Biochemist: What surface does the binder cover on this YCII-related domain-containing protein from Demequina? Here are the starting sequences.

Target: MSLYAIHYTYDERADERAALRPEHLAHFRALADAGKVPAIGRYGDDLHPGALIIVDVDSLDEATAIVTEDPYVRAGLVPEHGIREWPAFGAWPGRDFPA

Binder: SKEEEARRLSEILRESLKELRDLFEEYLGIPNLTPEEEDEFVEKESAIVTIIMEALRQLEEVNEELYREFKKEAKSLFNEFDKFFI

Folding the sequences together gives this model.
């Protein structure tokens, strides 16, 4: 198993993302419950709207499937994404997955 | 009439957009929501957004100018709070 860093780029369609947010969160909640998403968050700066999703999976193919099955991606609401293997170590204390 | 329907939909939209803003403002100040609070927020947001989207869909059919105005207002609200959500 390895960690992969997934980078999403968002655009101005925040209304469309909000409409799909329950399904989007359910997708990642199920993966987090299975131990496959140790971290997920919104970039906090004002440069470019987007998210970082860290996944702990067996392969790049599995990481790719997580992206392609995301309701945001299925709806075309993620104009650009990237996936990079990120073989890192450490704990993420004090941060819970949002509902 | 189309005029009566547009007035009804506009009132729904004004009320729902206010309710959504109130919900966002209520939950943004909570640094570590419990799982129950997170579930509650998502359920409330989903219900309000459903009402807004359906009212916008219907308004487009009866008054395109008002539809565009409320769509812009809704989009502005969602973008204002977007950075707080994944």
């Amino acid at each position: 198993m390895s960690l992969y860093a997934i980078h999403y780029t968002y655009d101005e369609r925040a209304d469309e993302r909000a409409a799909l947010r329950p399904e989007h969160l359910a997708h990642f909640r199920a993966l987090a419950d299975a131990g496959k998403v140790p971290a997920i968050g919104r970039y906090g700066d004002d440069l470019h709207p987007g998210a970082l999703i860290i996944v702990d999976v067996d392969s790049l193919d599995e990481a790719t499937a997580i992206v392609t099955e995301d309701p945001y991606v299925r709806a075309g609401l993620v104009p650009e994404h990237g996936i990079r293997e990120w073989p890192a170590f450490g704990a993420w204390p004090g941060r819970d997955f949002p509902a | 009439s189309k005029e009566e329907e547009a007035r009804r939909l506009s009132e729904i939209l004004r009320e729902s957009l206010k309710e959504l803003r109130d919900l966002f403002e209520e939950y943004l100040g909570i640094p570590n929501l419990t799982p129950e609070e997170e579930d509650e927020f998502v359920e409330k947001e989903s219900a309000i957004v459903t009402i807004i989207m359906e009212a916008l869909r219907q308004l487009e059919e009866v008054n395109e100018e008002l539809y565009r105005e409320f769509k812009k207002e809704a989009k502005s609200l969602f973008n204002e709070f977007d950075k707080f959500f994944i």

Structural biologist: It covers a helical stretch of the target from A14 to L25, along with strand residues I40, G41 and R42. The binder meets them with its second and third helices and its C-terminal tail. The structures are computed rather than measured, and so is every verdict on whether a mutation strengthens binding, weakens it or leaves it alone.

Biochemist: Each candidate adds mutations to the incumbent, the best binder so far. What does D39E do?

Structural biologist: It is expected to make little difference. In the binder's second helix, D39 only grazes the target's R29, and the longer glutamate finds no lasting partner. The starting design stays.

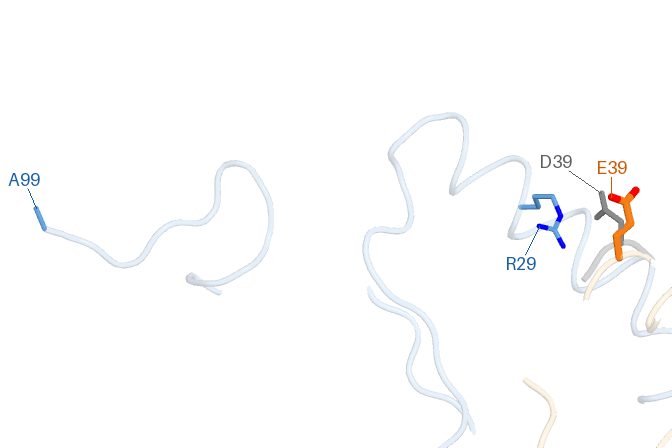
D39E near target R29 and A99, with the old side chain gray, the new one orange and target residues blue. Throughout, dashed lines are the polar contacts of just the one model drawn; the discussion ignores those that don't recur across predictions.

Biochemist: What about K83M with F85E?

Structural biologist: That pair is expected to hurt badly, and no reliable bound arrangement emerges. K83, in the third helix, only brushes the target's R42, but F85 in the tail lies against target R21 and hydrogen-bonds to R42 through the backbone. Losing the aromatic ring is a plausible cause, though the mutations aren't tested separately.

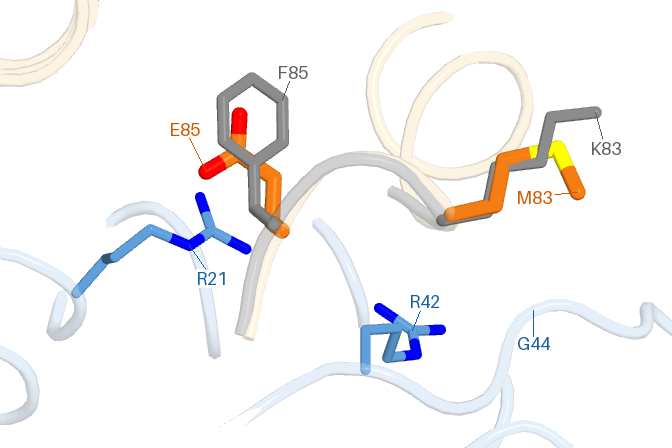
F85E and K83M with target R21, R42 and G44.

Biochemist: And D82G with K83T?

Structural biologist: Again the prediction is that it hurts greatly, leaving the binder's placement uncertain. D82, in the third helix, forms salt bridges with target R17 and R42. Glycine removes that charge and tends to destabilize helices, although K83T may share the blame.

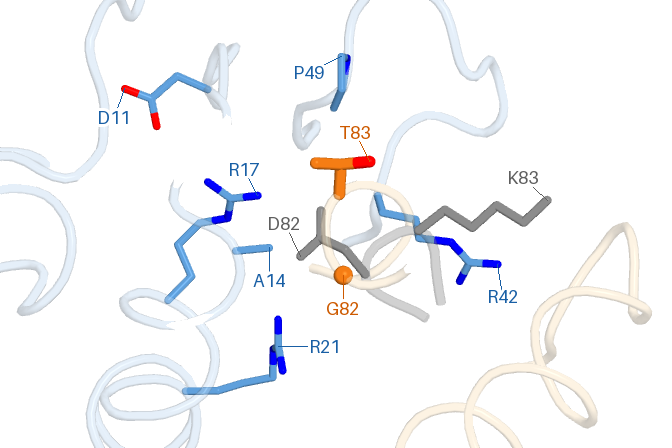
D82G and K83T with target A14, R17, R21 and R42.

Biochemist: How do N79K and I86K fare?

Structural biologist: They are expected to hurt. The binder's N79 gives up its hydrogen bond to the backbone of target E12. At the tail's tip, lysine keeps isoleucine's contact with target I40 but loses L25, G41 and R42. New contacts, including a salt bridge from binder E38 to target R29, apparently don't compensate.

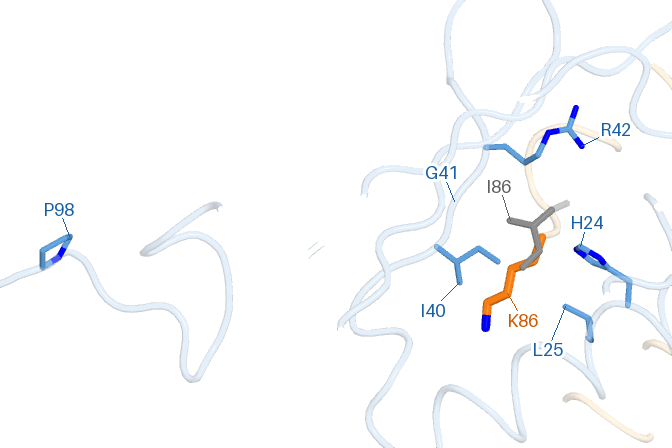
I86K with target H24, L25, I40, G41 and R42.

Biochemist: Suppose we take K83R and I86V.

Structural biologist: Predicted binding is about unchanged, so the incumbent stays. Arginine only skims target R42 and D46. Valine lets go of target L25 but still rests on I40, G41 and R42, so a smaller nonpolar residue seems acceptable here.

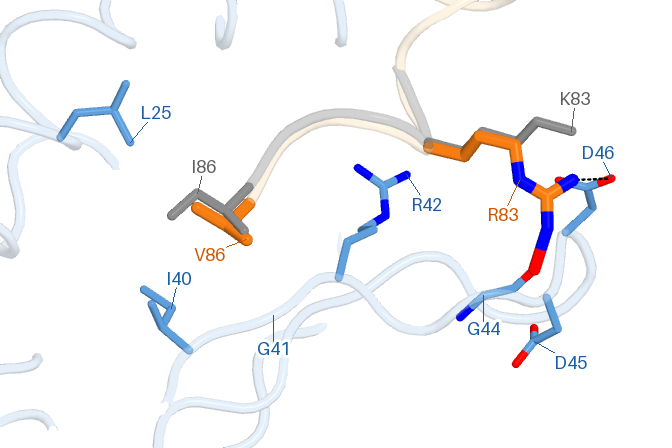
I86V and K83R with target L25, I40, G41, R42 and D46.

Biochemist: What does I86P do?

Structural biologist: It is expected to help, and becomes the incumbent. Proline keeps the contact with target L25 and trades a backbone hydrogen bond to Y72 for one to R21. Binder F85 loses its hold on target R21 and R42, while binder K75 gains a salt bridge to target E12. With contacts both lost and gained, the cause is unclear, but proline's ring may usefully restrain the tail.

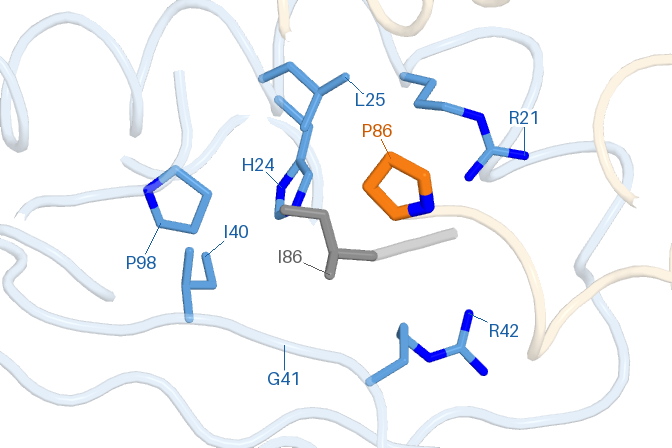
I86P with target R21, H24, L25, I40, G41 and R42.

Biochemist: What happens with P35W and F78L?

Structural biologist: Together they should help, and both are carried forward. In the second helix, tryptophan reaches the target's R29, with which proline had no stable contact; aromatic rings pair well with arginine. In the third helix, leucine keeps target A14 and D15 but releases A18, which binder E45 now touches. Neither mutation can take the credit alone.

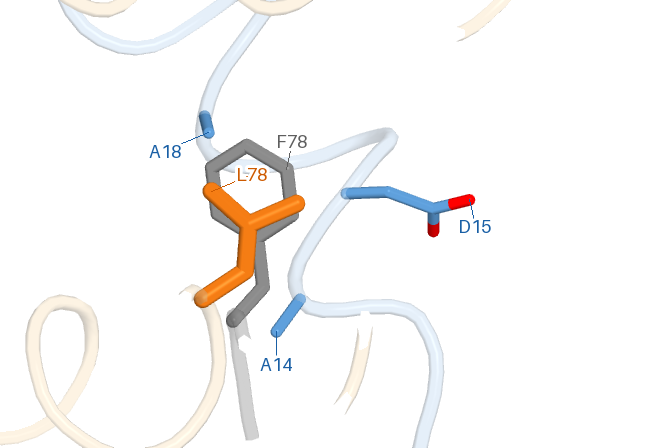
F78L with target A14, D15 and A18.

Biochemist: How about D82E?

Structural biologist: Expect it to hurt. In the incumbent, D82 forms salt bridges with target R17, R21 and R42, and glutamate keeps them all. However, binder F85 slips off target R21, and binder V49 off target A19. I infer that the extra length displaces neighboring parts of the interface.

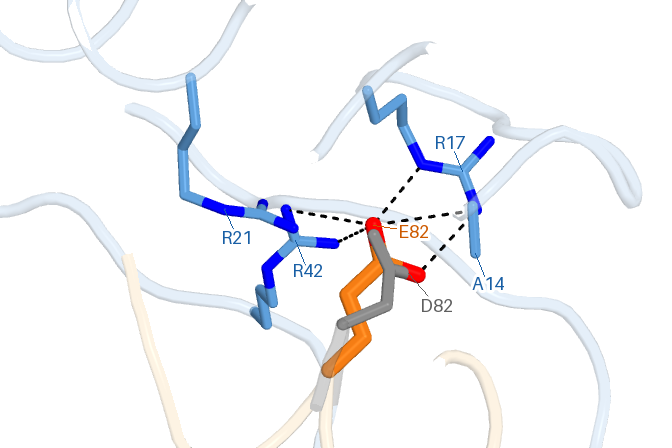
D82E with target A14, R17, R21 and R42.

Biochemist: And E45K?

Structural biologist: That is expected to hurt severely, and the binder has no dependable docked position. E45, in the second helix, lies against target A18 and forms a salt bridge with R21. Lysine would put a positive charge beside that arginine, probably turning attraction into repulsion.

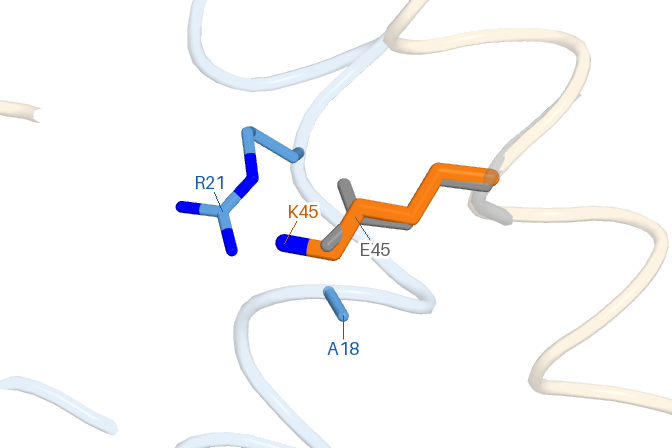
E45K overlaid on the incumbent's pose, with target A18 and R21.

Biochemist: What does L78V change?

Structural biologist: It is expected to be roughly neutral, and leucine stays. Valine still touches target A14 but no longer D15, and binder V49 loses target A19. This position seems tolerant of a smaller nonpolar side chain.

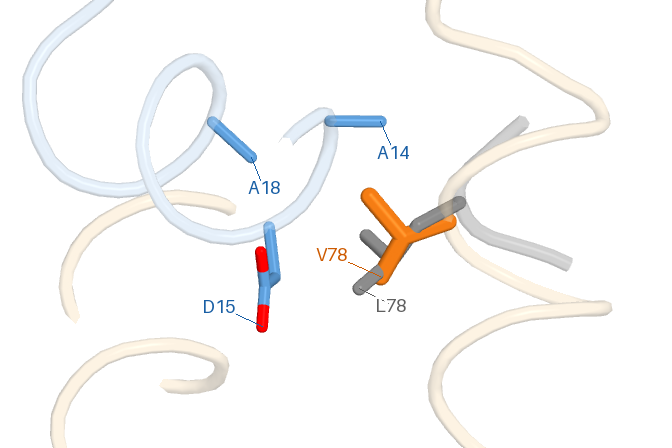
L78V with target A14, D15 and A18.

Biochemist: Where do W35Y and T50K leave us?

Structural biologist: With a new incumbent, because the pair is expected to help. Tyrosine rests on target R29, as tryptophan did. Farther along the second helix, threonine only grazed target A19, whereas lysine lies against it, presumably using the nonpolar stem of its side chain. Either mutation could supply the gain.

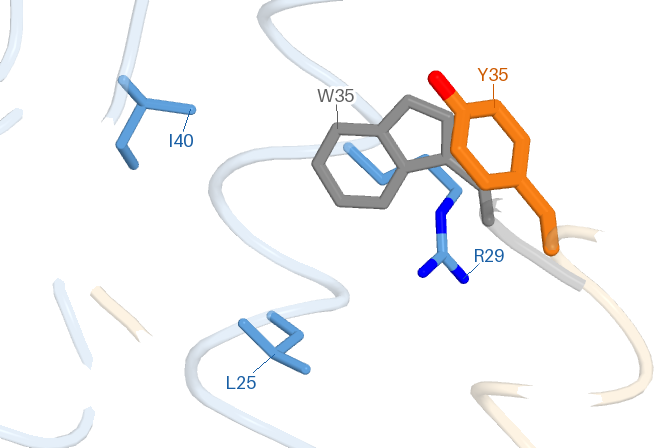
W35Y with target L25, R29 and I40.

Biochemist: What about E45D with K83R?

Structural biologist: The models say this hurts a great deal. Aspartate keeps the salt bridge to target R21 but loses A18, and binder E43 and S46 lose contacts with target P22 and A19. Arginine also gives up the salt bridge that K83 makes to target D46 in this incumbent. The shorter acid may shift the helix, but K83R's earlier showing, in a different background, doesn't clear it here.

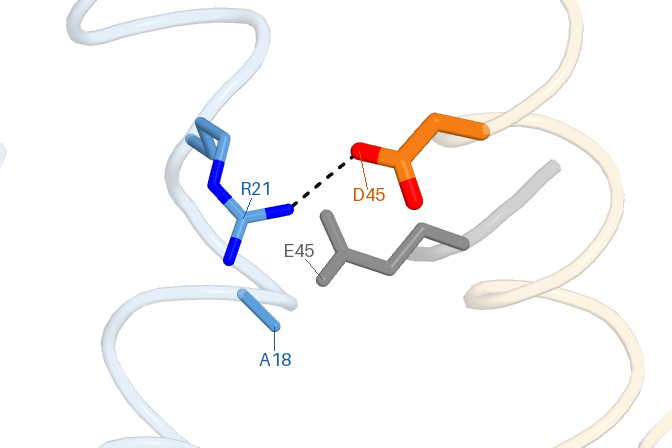
E45D with target A18 and R21.

Biochemist: How do V42K and E43D come out?

Structural biologist: They are expected to hurt heavily. The binder's V42, in the second helix, nestles against target R21, P22 and L25. Lysine loses R21 and reaches to A99, while the shortened acid at 43 hardly meets P22. A charge probably suits this largely nonpolar patch poorly, though both mutations may contribute.

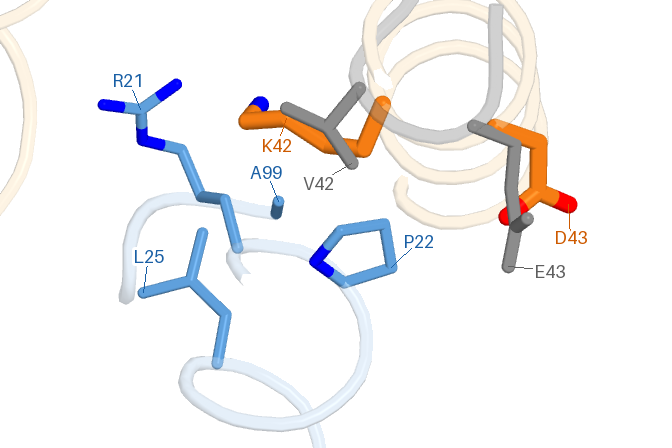
V42K and E43D with target R21, P22, L25 and A99.

Biochemist: And M53I?

Structural biologist: It should neither help nor hurt appreciably. Both side chains lie against target D15 from the second helix, so their difference in shape seems unimportant. Methionine stays.

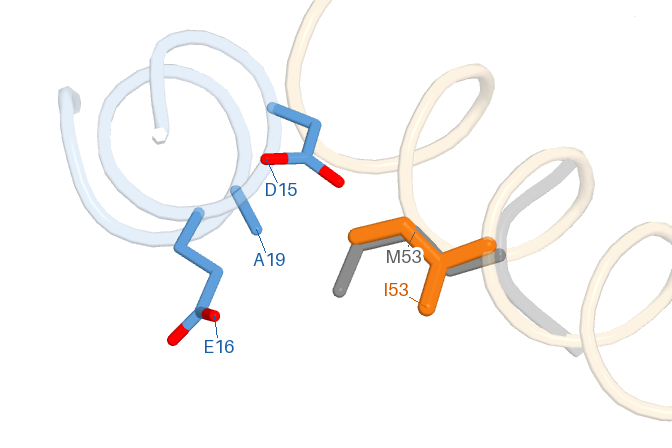
M53I with target D15, E16 and A19.

Biochemist: What do E38Q and N79D do?

Structural biologist: Little change is expected, and neither is kept. Glutamine gives up the salt bridge between binder E38 and target R29, while position 79 only brushes target A14 with either side chain. That bridge may be dispensable, unless N79D offsets its loss.

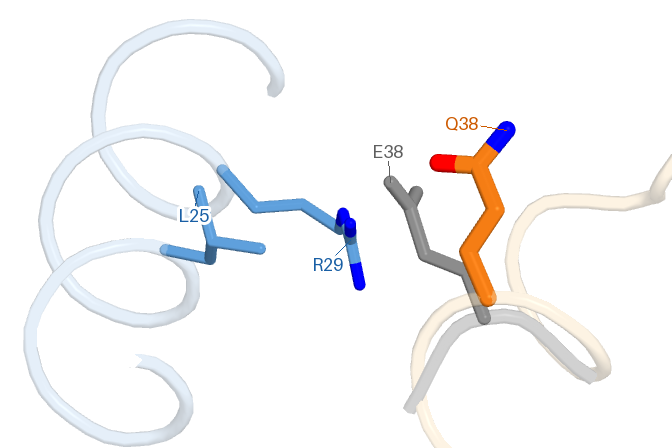
E38Q with target L25 and R29.

Biochemist: What about V42Q?

Structural biologist: On its own, it is expected to hurt substantially. Glutamine touches target R21 and L25 but loses P22. Binder F85 also leaves target L25, and binder M53 leaves target D15. This suggests that valine's compact, nonpolar shape helps seat the wider interface.

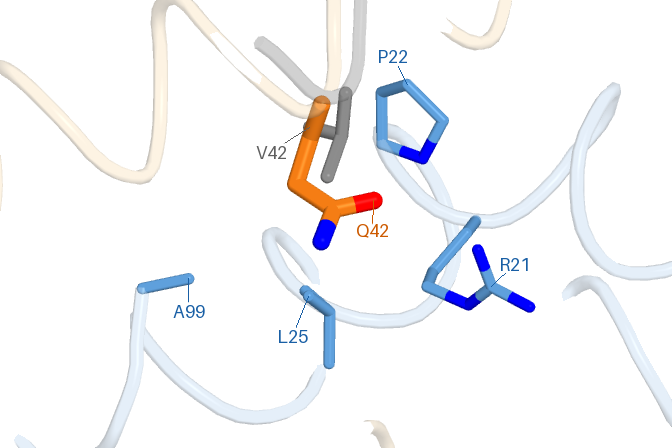
V42Q with target R21, P22, L25 and A99.

Biochemist: How does D82R with P86Y fare?

Structural biologist: It is predicted to hurt sharply. Arginine abandons the salt bridges to the target's arginines and brings like charge close to R42, though it finds target D46. Tyrosine keeps proline's contacts with target L25, I40 and G41, but binder K83 loses target D46 and binder F85 loses target L25. The charge reversal is the likelier culprit, although it isn't isolated.

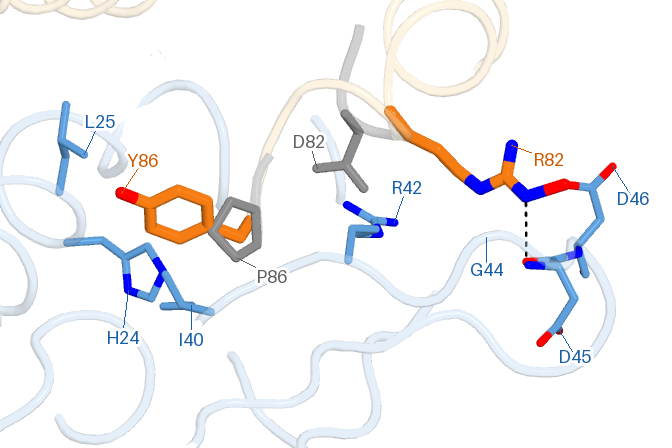
P86Y and D82R with target H24, L25, I40, R42 and D46.

Biochemist: And D39E with D82Y?

Structural biologist: These too are expected to hurt badly. In this incumbent, D39 has a salt bridge to target R29, which glutamate fails to hold. Tyrosine lies against target A14, R17 and R42 and hydrogen-bonds to R17, but cannot replace aspartate's charge. The tail also loses contacts. Position 82 is my main suspect, though D39E now has a cost it lacked earlier.

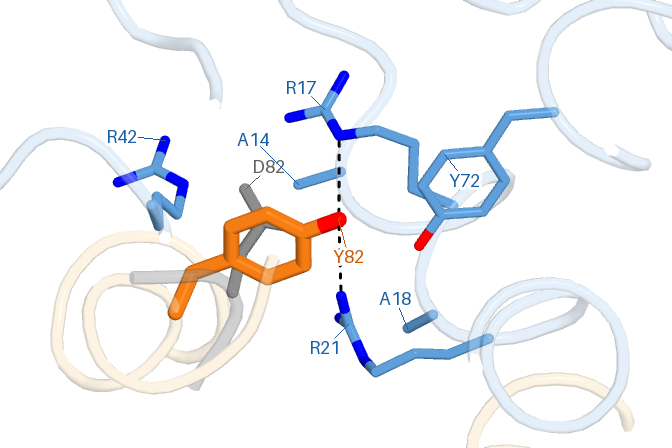
D82Y with target A14, R17, R21 and R42.

Biochemist: What happens with V42A and F85M?

Structural biologist: They are expected to hurt. Alanine keeps target R21 and P22 but falls short of L25. Methionine keeps target R21 but loses L25 and the backbone hydrogen bond to R42. Binder P86 comes off L25 too, so uncovering that leucine is a reasonable explanation.

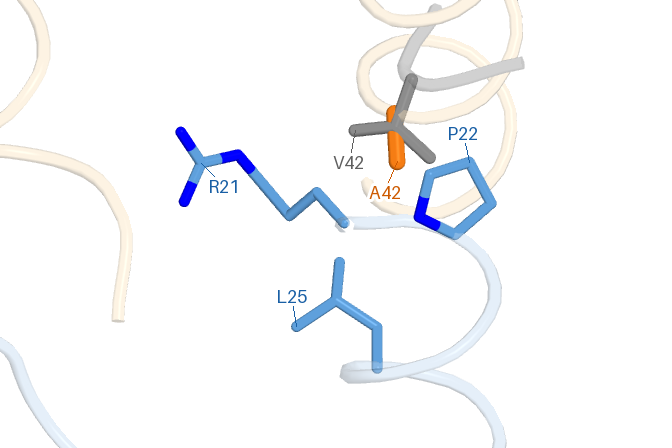
V42A with target R21, P22 and L25.

Biochemist: Which design comes out best overall?

Structural biologist: The incumbent carrying P35Y, T50K, F78L and I86P relative to the start. It is predicted to bind far better than the starting design, and its interface is modelled with confidence.

Final binder: SKEEEARRLSEILRESLKELRDLFEEYLGIPNLTYEEEDEFVEKESAIVKIIMEALRQLEEVNEELYREFKKEAKSLLNEFDKFFP

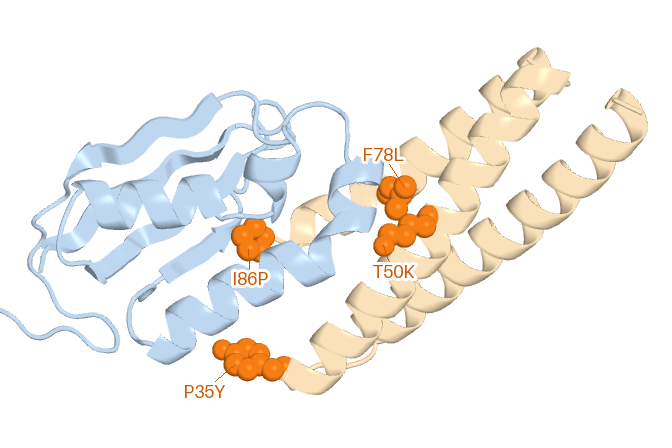
The final complex, with the target pale blue, the binder pale orange and side chains that differ from the start as orange spheres.

Biochemist: So what does this target want from a binder?

Structural biologist: The predictions favor well-placed acids facing its arginines: aspartate at binder position 82 for target R17, R21 and R42, and glutamate at 45 for R21. Length appears to matter as well as charge, most clearly at 82. They also favor nonpolar cover over target P22, L25 and I40, from valine at binder position 42, phenylalanine at 85 and proline at 86.

An aromatic residue at 35 against target R29 and lysine at 50 against target A19 belong to favored combinations, though their separate contributions are unknown. Binder positions 53 and 78 accept the similar nonpolar replacements tried. The models argue against positive charge at 45 or 82, removing or lengthening the acid at 82, polar side chains at 42, and changes that leave the target's L25 uncovered.